# Substitutions in a minibinder against a Rothia DUF6985 protein

The binder covered a largely hydrophobic surface of a DUF6985 domain-containing protein from Rothia, formed by helices, strands and the loops between them. The starting design, a 63-residue minibinder, laid its second helix across this surface, paired a short N-terminal strand with a target strand, and rested its first helix against a target loop.

Target sequence: MNSAGWQLIRAAIDNLRSPDTDIFAQATPYVYQFYRMYFNMADEYGWEQYLPDIPESQVWTFVYPIWDRCTVAWDNNNVLIVVEAETEWDVEHGMMMVLQNGTKLVKVGMAVESYTNPDGSIFLREE

Starting binder: MFKRTFNPSSSDDDGIGVDPDDLTPEQRALYEEVKEQSENRKGSFVAIVFAILDLILYILKDL

In silico complex, binder last:
Amino acid sequence: MNSAGWQLIRAAIDNLRSPDTDIFAQATPYVYQFYRMYFNMADEYGWEQYLPDIPESQVWTFVYPIWDRCTVAWDNNNVLIVVEAETEWDVEHGMMMVLQNGTKLVKVGMAVESYTNPDGSIFLREE
Amino acid sequence: MFKRTFNPSSSDDDGIGVDPDDLTPEQRALYEEVKEQSENRKGSFVAIVFAILDLILYILKDL
């Protein structure tokens, strides 16, 4: 592998690990919005006993990384870190988080092919 | 846009993957450790993510 590419990826991972940005803390409200969308549907249809009503601070306990579906994509200048995960609320589609250069949260949502939402949002609200 | 991609599962998408049989003994040991950690949910979400990313970085150094 090209040494410059490897150094970019290493830098992105180091940025992601840095407490100054804490990108996972930035992601928490979006992961919670994703969960709340399903919880609100379950509550509306009388299924609330199948999804626990949890506080935002506990949402990560319901999300599980899929080790062999996490992807690094890069070019000469930029790195995307793509974390795919299982969730308790959408077993079929799961979740992806897209992180640019370890410093910018680009997307939280269903694990689908696109790394960005069409409107540039982090979490795509339905309709 | 991005010309190169990597994940541990395979090389069959539009990027570089890994065949476990092609790993060095040291790489294979870490690969199996991270696989077990993730599949058995041993640790926080963040801890497991960094274990996965460290594995990716370790493998990519030798590719």

All structures and outcomes here were computed, not measured. Each mutant was made from and compared with the reference, the best design up to that point, which was initially the starting design. Substitutions always refer to the binder.

## 1. K3D/K35Y

Binder K3, in the N-terminal loop, grazed target W74, and K35 in the first helix lay against target W67. Computed binding went down sharply. Y35 still met W67, but D3 had no lasting contact, and the binder moved, pulling its F2 off target A73, W74 and D75. Neither substitution could be blamed separately.

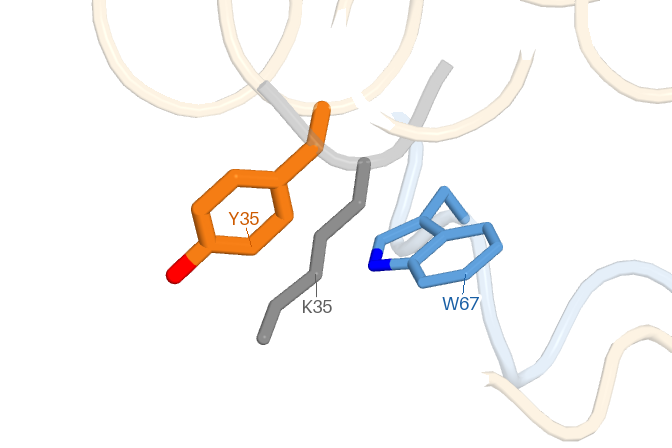
K35Y beside target W67, with the old side chain in gray, the new one in orange and target residues in blue. Throughout, dashed lines are the polar contacts of just the one model drawn; the description keeps to bonds found in a majority of the models.

## 2. N7S

Binder N7, just past the strand, touched target T71 and formed a hydrogen bond with it. The mutant scored level with the reference, which was retained. Serine kept the contact without the hydrogen bond, suggesting that this bond contributed little.

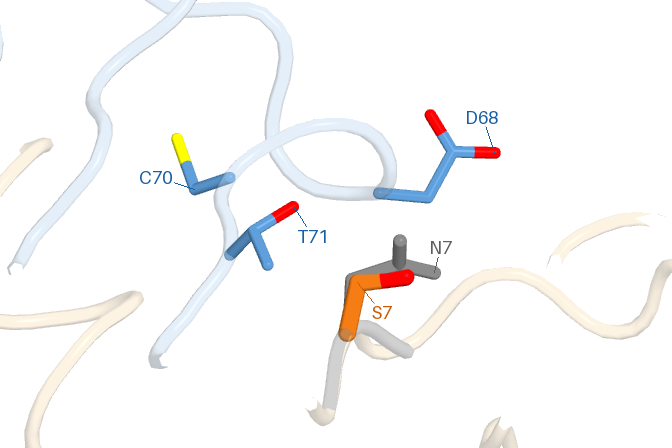
N7S with target D68, C70 and T71.

## 3. R4Q/F50L

Binder R4 paired its backbone with target W74 and leaned on that residue, while F50 in the second helix covered target I13, L16, R17 and F24. Computed binding was essentially unchanged. Q4 preserved the pairing and added a hydrogen bond to W74, whereas L50 reached only L16 and R17. A smaller hydrophobic residue apparently sufficed, at least alongside Q4.

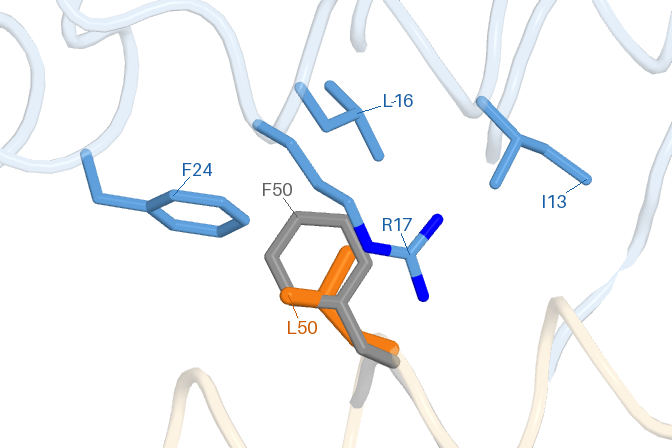
F50L with target I13, L16, R17 and F24.

## 4. R4Q/R41N

The same strand substitution was combined with one at binder R41, a loop residue that touched target Y64 and formed a salt bridge with target E86. In silico, the pair performed about as well as the reference. Q4 again hydrogen-bonded to target W74, and N41 stayed against Y64 without the salt bridge, which therefore seemed dispensable in this combination.

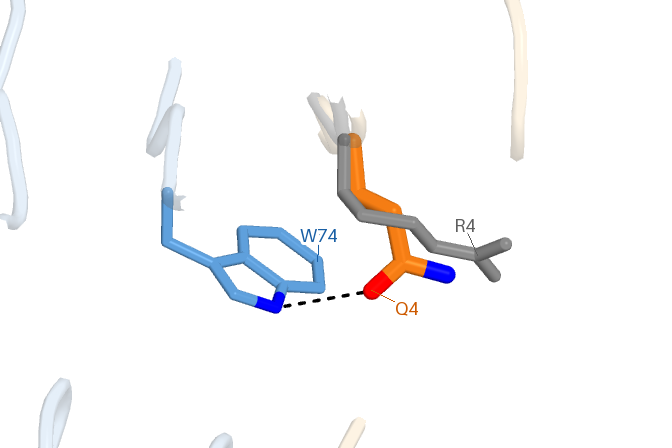
R4Q with target W74.

## 5. V34G/L53F

Binder V34 in the first helix only brushed target W67, while L53 in the second sat against target I13 and I81. This mutant scored far below the reference. G34 remained marginal, and F53 spread onto target C70, T71, V72 and V83 as the binder shifted and its F2 lost contacts. The larger ring may have crowded the site, or glycine may have loosened the first helix.

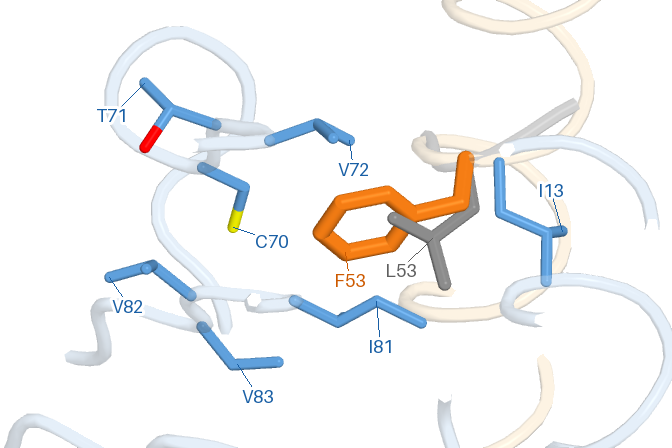
L53F with target I13, C70, T71, V72, I81, V82 and V83.

## 6. F6L/K35Q

Binder F6 paired its backbone with target V72 and lay against target W74, and binder K35 rested on target W67. The combination was computed to be unfavorable. Q35 kept its contact, but in the altered pose L6 left the strand pairing for target W67 and D68. The phenylalanine ring may have held the strand in register, although K35Q could also have contributed.

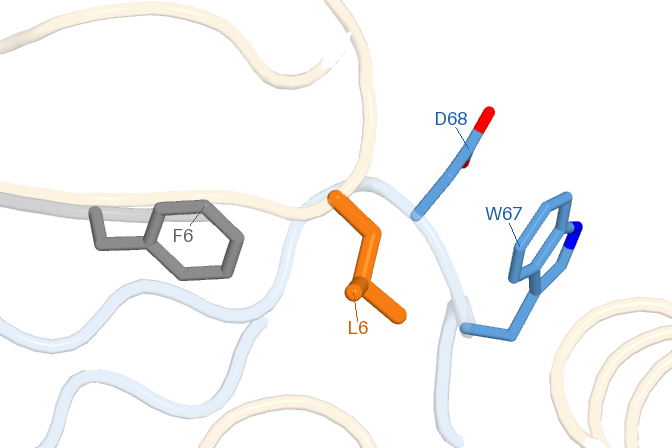
F6L with target W67 and D68, the old binder superimposed on the new pose.

## 7. I48Y

Binder I48, in the second helix, contacted target P65. The mutant underperformed by a wide margin in silico. Y48 lay against target W67 instead, and the binder rearranged, with its F2 losing contacts and its I16 pairing with target V72. The space beside P65 probably suited a compact hydrophobic side chain better than a long, polar-tipped ring.

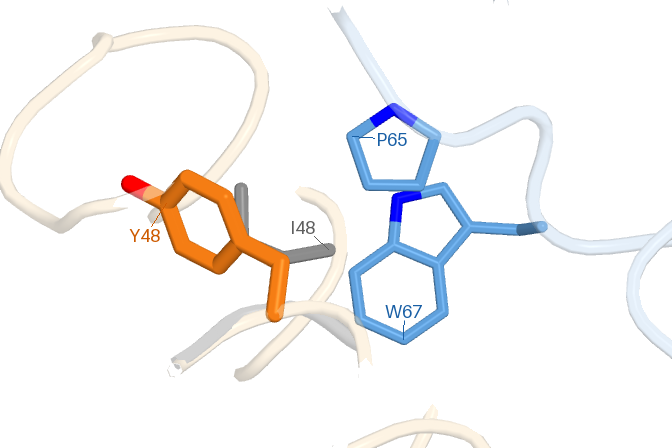
I48Y with target P65 and W67.

## 8. V46L/D54W

In the second helix, binder V46 touched target F24 and binder D54 formed a salt bridge with target R17. The mutant scored far below the reference. No reliable complex was predicted, so new contacts could not be assigned. Lost charge pairing and added bulk at either position were plausible causes.

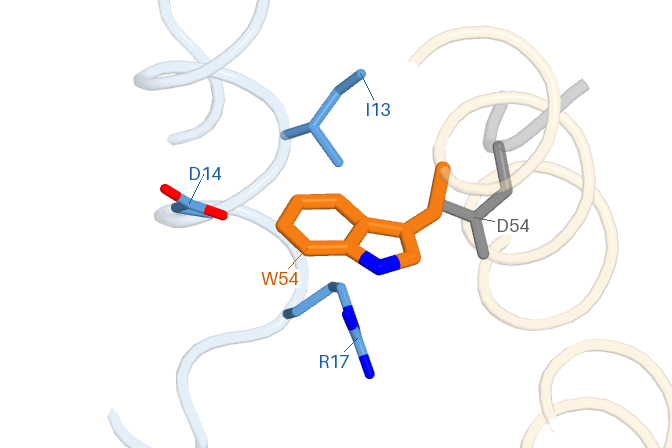
D54W with target I13, D14 and R17.

## 9. I48E/D54A

These substitutions replaced the binder isoleucine on target P65 and the aspartate paired with target R17. Computed binding fell steeply. E48 touched P65 and hydrogen-bonded to target W67, A54 made no consistent contact, and the binder was displaced. Placing a charge against a nonpolar patch and removing the salt bridge may each have been costly.

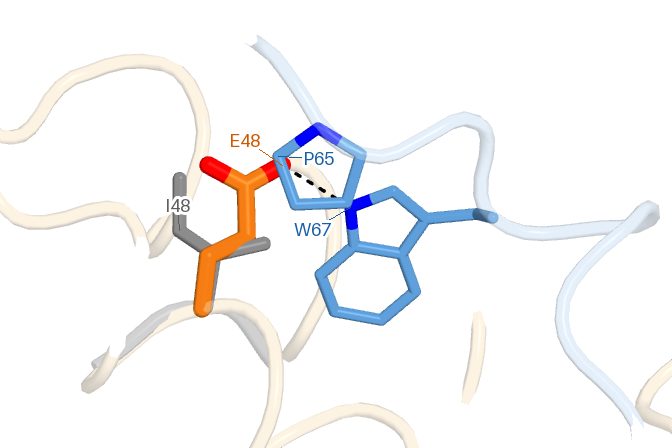
I48E with target P65 and W67.

## 10. F45Y/L57F

Near the start of the second helix, binder F45 filled a pocket of target F24, W60, V63, P65, V83 and M97. Farther along, binder L57 lay against target W6, I9, R10 and I13, with a backbone hydrogen bond to W6. The mutant underperformed in silico. Y45 kept the same neighbors, while F57 lost I9 and the hydrogen bond. Either a hydroxyl in the nonpolar pocket or a poorly fitting ring at 57 could have been responsible.

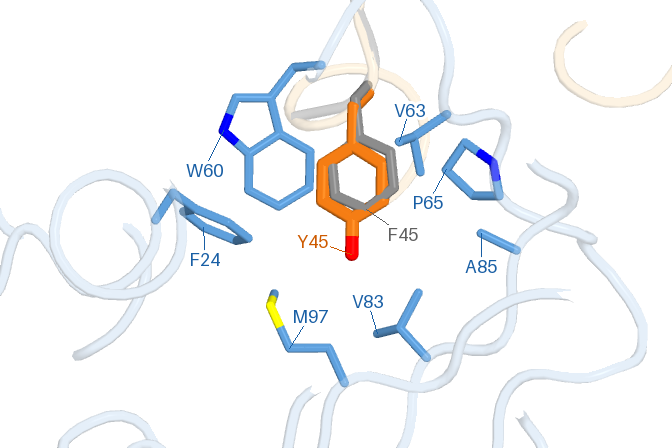
F45Y with target F24, W60, V63, P65, V83, A85 and M97.

## 11. K3P/D13E

Both positions lay in binder loops, where K3 grazed target W74 and D13 had no persistent partner. The mutant outperformed the reference in silico and replaced it. P3 settled against target D75, and binder R4 gained contact with D75 and a hydrogen bond to target N76. E13 remained unengaged. Proline may have stiffened the approach to the strand, but its effect was not separated from that of D13E.

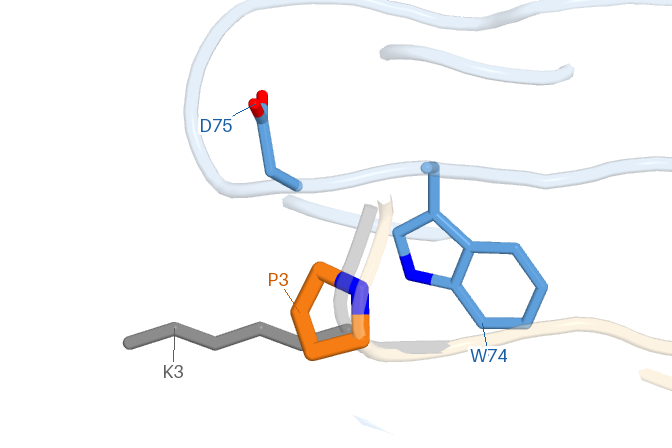
K3P with target W74 and D75.

## 12. L53Q

In the new reference, binder L53 still contacted target I13 and I81. Its replacement was computed to be strongly unfavorable. Q53 kept I13 but lost I81, and binder F2 came away from target A73, W74 and D75. A polar amide was probably ill suited to a site between isoleucines. Together with the earlier phenylalanine mutant, this suggested that both shape and hydrophobicity mattered here.

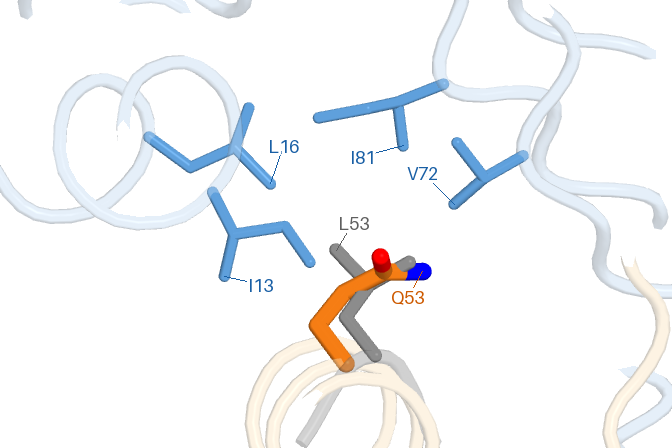
L53Q with target I13, L16, V72 and I81.

## 13. E39N/L57V

Binder E39 in the first helix made only glancing contact with target W67, while binder L57 spanned target W6, I9, R10 and I13. Computed binding went down. N39 remained peripheral, and V57 lost I9, R10 and the backbone hydrogen bond to W6. Like phenylalanine, valine seemed to fit this helical surface less well than leucine, though neither was tested alone.

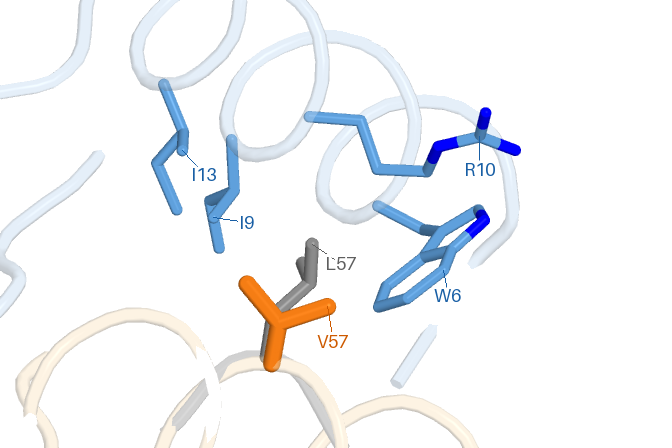
L57V with target W6, I9, R10 and I13.

## 14. L55I

Binder L55, in the second helix, lay against target W67. The mutant scored far below the reference. I55 scarcely reached W67, and the binder repositioned, bringing its V34 and I48 onto that tryptophan while its F2 lost contacts. Branching near the backbone may have disturbed helix packing, but the local contacts did not explain so large an effect.

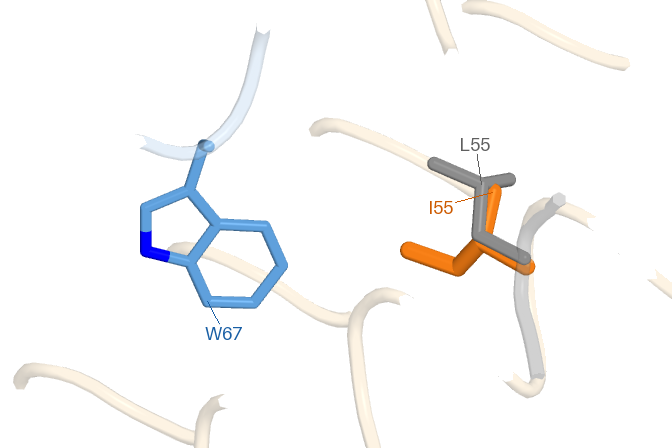
L55I with target W67.

## 15. F6Y

Binder F6 still paired with target V72 and rested on target W74. Adding a hydroxyl was computed to be highly unfavorable. Y6 held no stable contact, the pose changed, and binder F2 also left W74. Since the leucine mutant had likewise lost the pairing, this position appeared to need both the shape and the nonpolar character of phenylalanine.

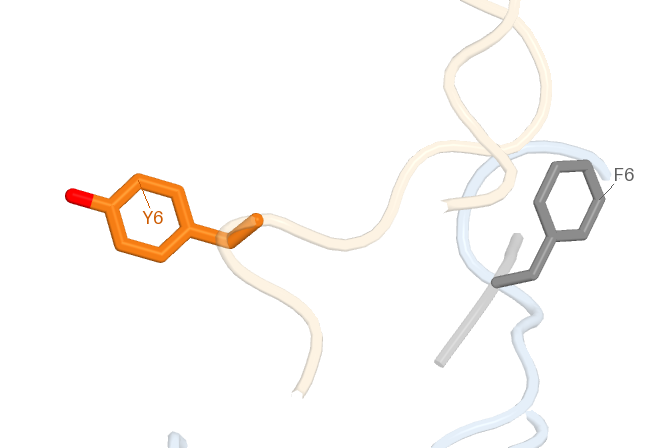
F6Y, with the old binder superimposed on the new pose and no target residue near enough to show.

## 16. P8L

Binder P8, in the loop after the strand, touched target W67 and D68. Computed binding went up, and this mutant became the reference. L8 had the same partners, while binder L55 lost its contact with W67. Leucine may have covered the tryptophan better or relaxed the loop, although the contacts alone did not account for the gain.

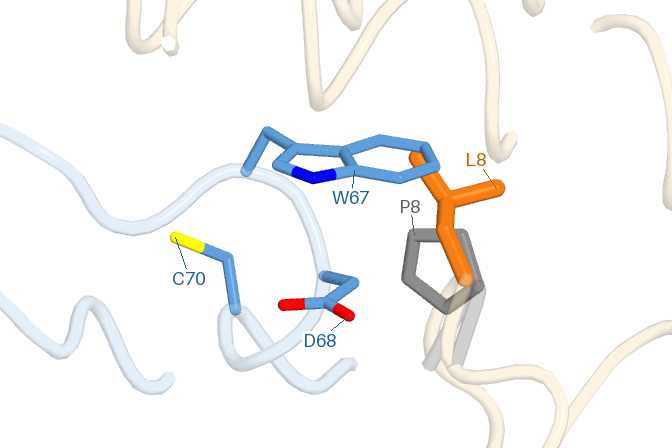
P8L with target W67, D68 and C70.

## 17. R4S/L8K

Binder R4 now paired with target W74 and hydrogen-bonded to target D75 and N76, while binder L8 lay on target W67 and D68. The mutant underperformed severely in silico. The binder moved, leaving S4 without a regular partner and K8 only skimming target E113. Serine may have supported the strand poorly, or lysine may have been a poor substitute for leucine against the tryptophan.

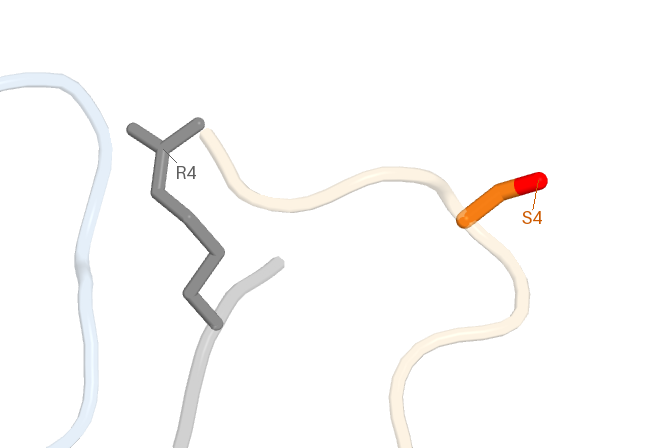
R4S, with the old binder superimposed on the new pose and no target residue near enough to show.

## 18. R4N

Binder R4, in contact with target W74, D75 and N76, was replaced on its own. The mutant scored about the same as the reference, which was kept. N4 gave up D75 and N76 but retained the backbone pairing and contact with W74, adding a hydrogen bond to its backbone. As with glutamine, the strand pairing seemed to matter more than the positive charge.

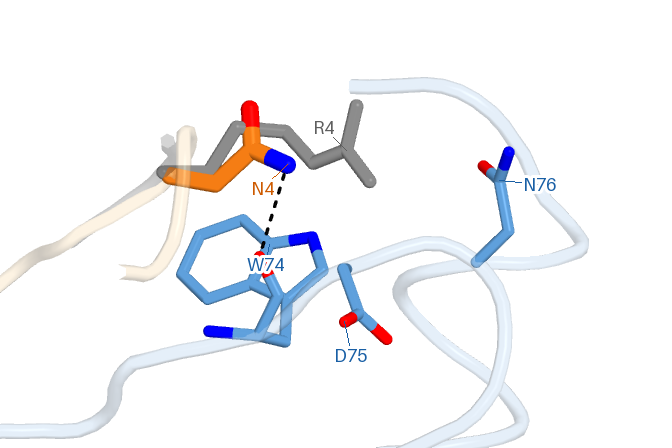
R4N with target W74, D75 and N76.

## The final design and the target's preferences

The best design carried K3P/P8L/D13E. It scored far above the starting design in silico, and its interface was predicted with confidence.

Final binder: MFPRTFNLSSSDEDGIGVDPDDLTPEQRALYEEVKEQSENRKGSFVAIVFAILDLILYILKDL

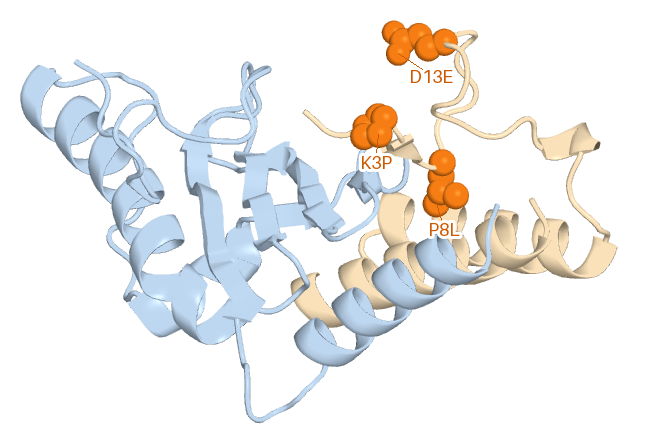
The final complex, with the target in pale blue, the binder in pale orange and side chains that differ from the start as orange spheres.

The predictions favored a closely fitted hydrophobic face on the binder's second helix: phenylalanine at 45 in the pocket around target F24 and W60, isoleucine at 48 on target P65, and leucines at 53 and 57 against target I13 and its neighbors. Leucine was also preferred over isoleucine at 55. Both mutants lacking the salt bridge from binder D54 to target R17 fared badly, although each carried another substitution.

At the N-terminus, the predictions favored a strand paired with target V72 and W74, with phenylalanine at binder position 6, proline at 3 (tested only with E13) and leucine at 8 against target W67. Binder F2 lost contacts in most of the poorly scoring mutants, making it a useful sign of an intact pose. Position 4 accepted arginine, glutamine or asparagine, position 7 accepted serine, and R41N and F50L were tolerated alongside R4Q. The changes to avoid, on these predictions, were added bulk or polarity at binder positions 6, 48 and 53, and reshaping of the leucines at 55 and 57, even where the new side chain made additional contacts.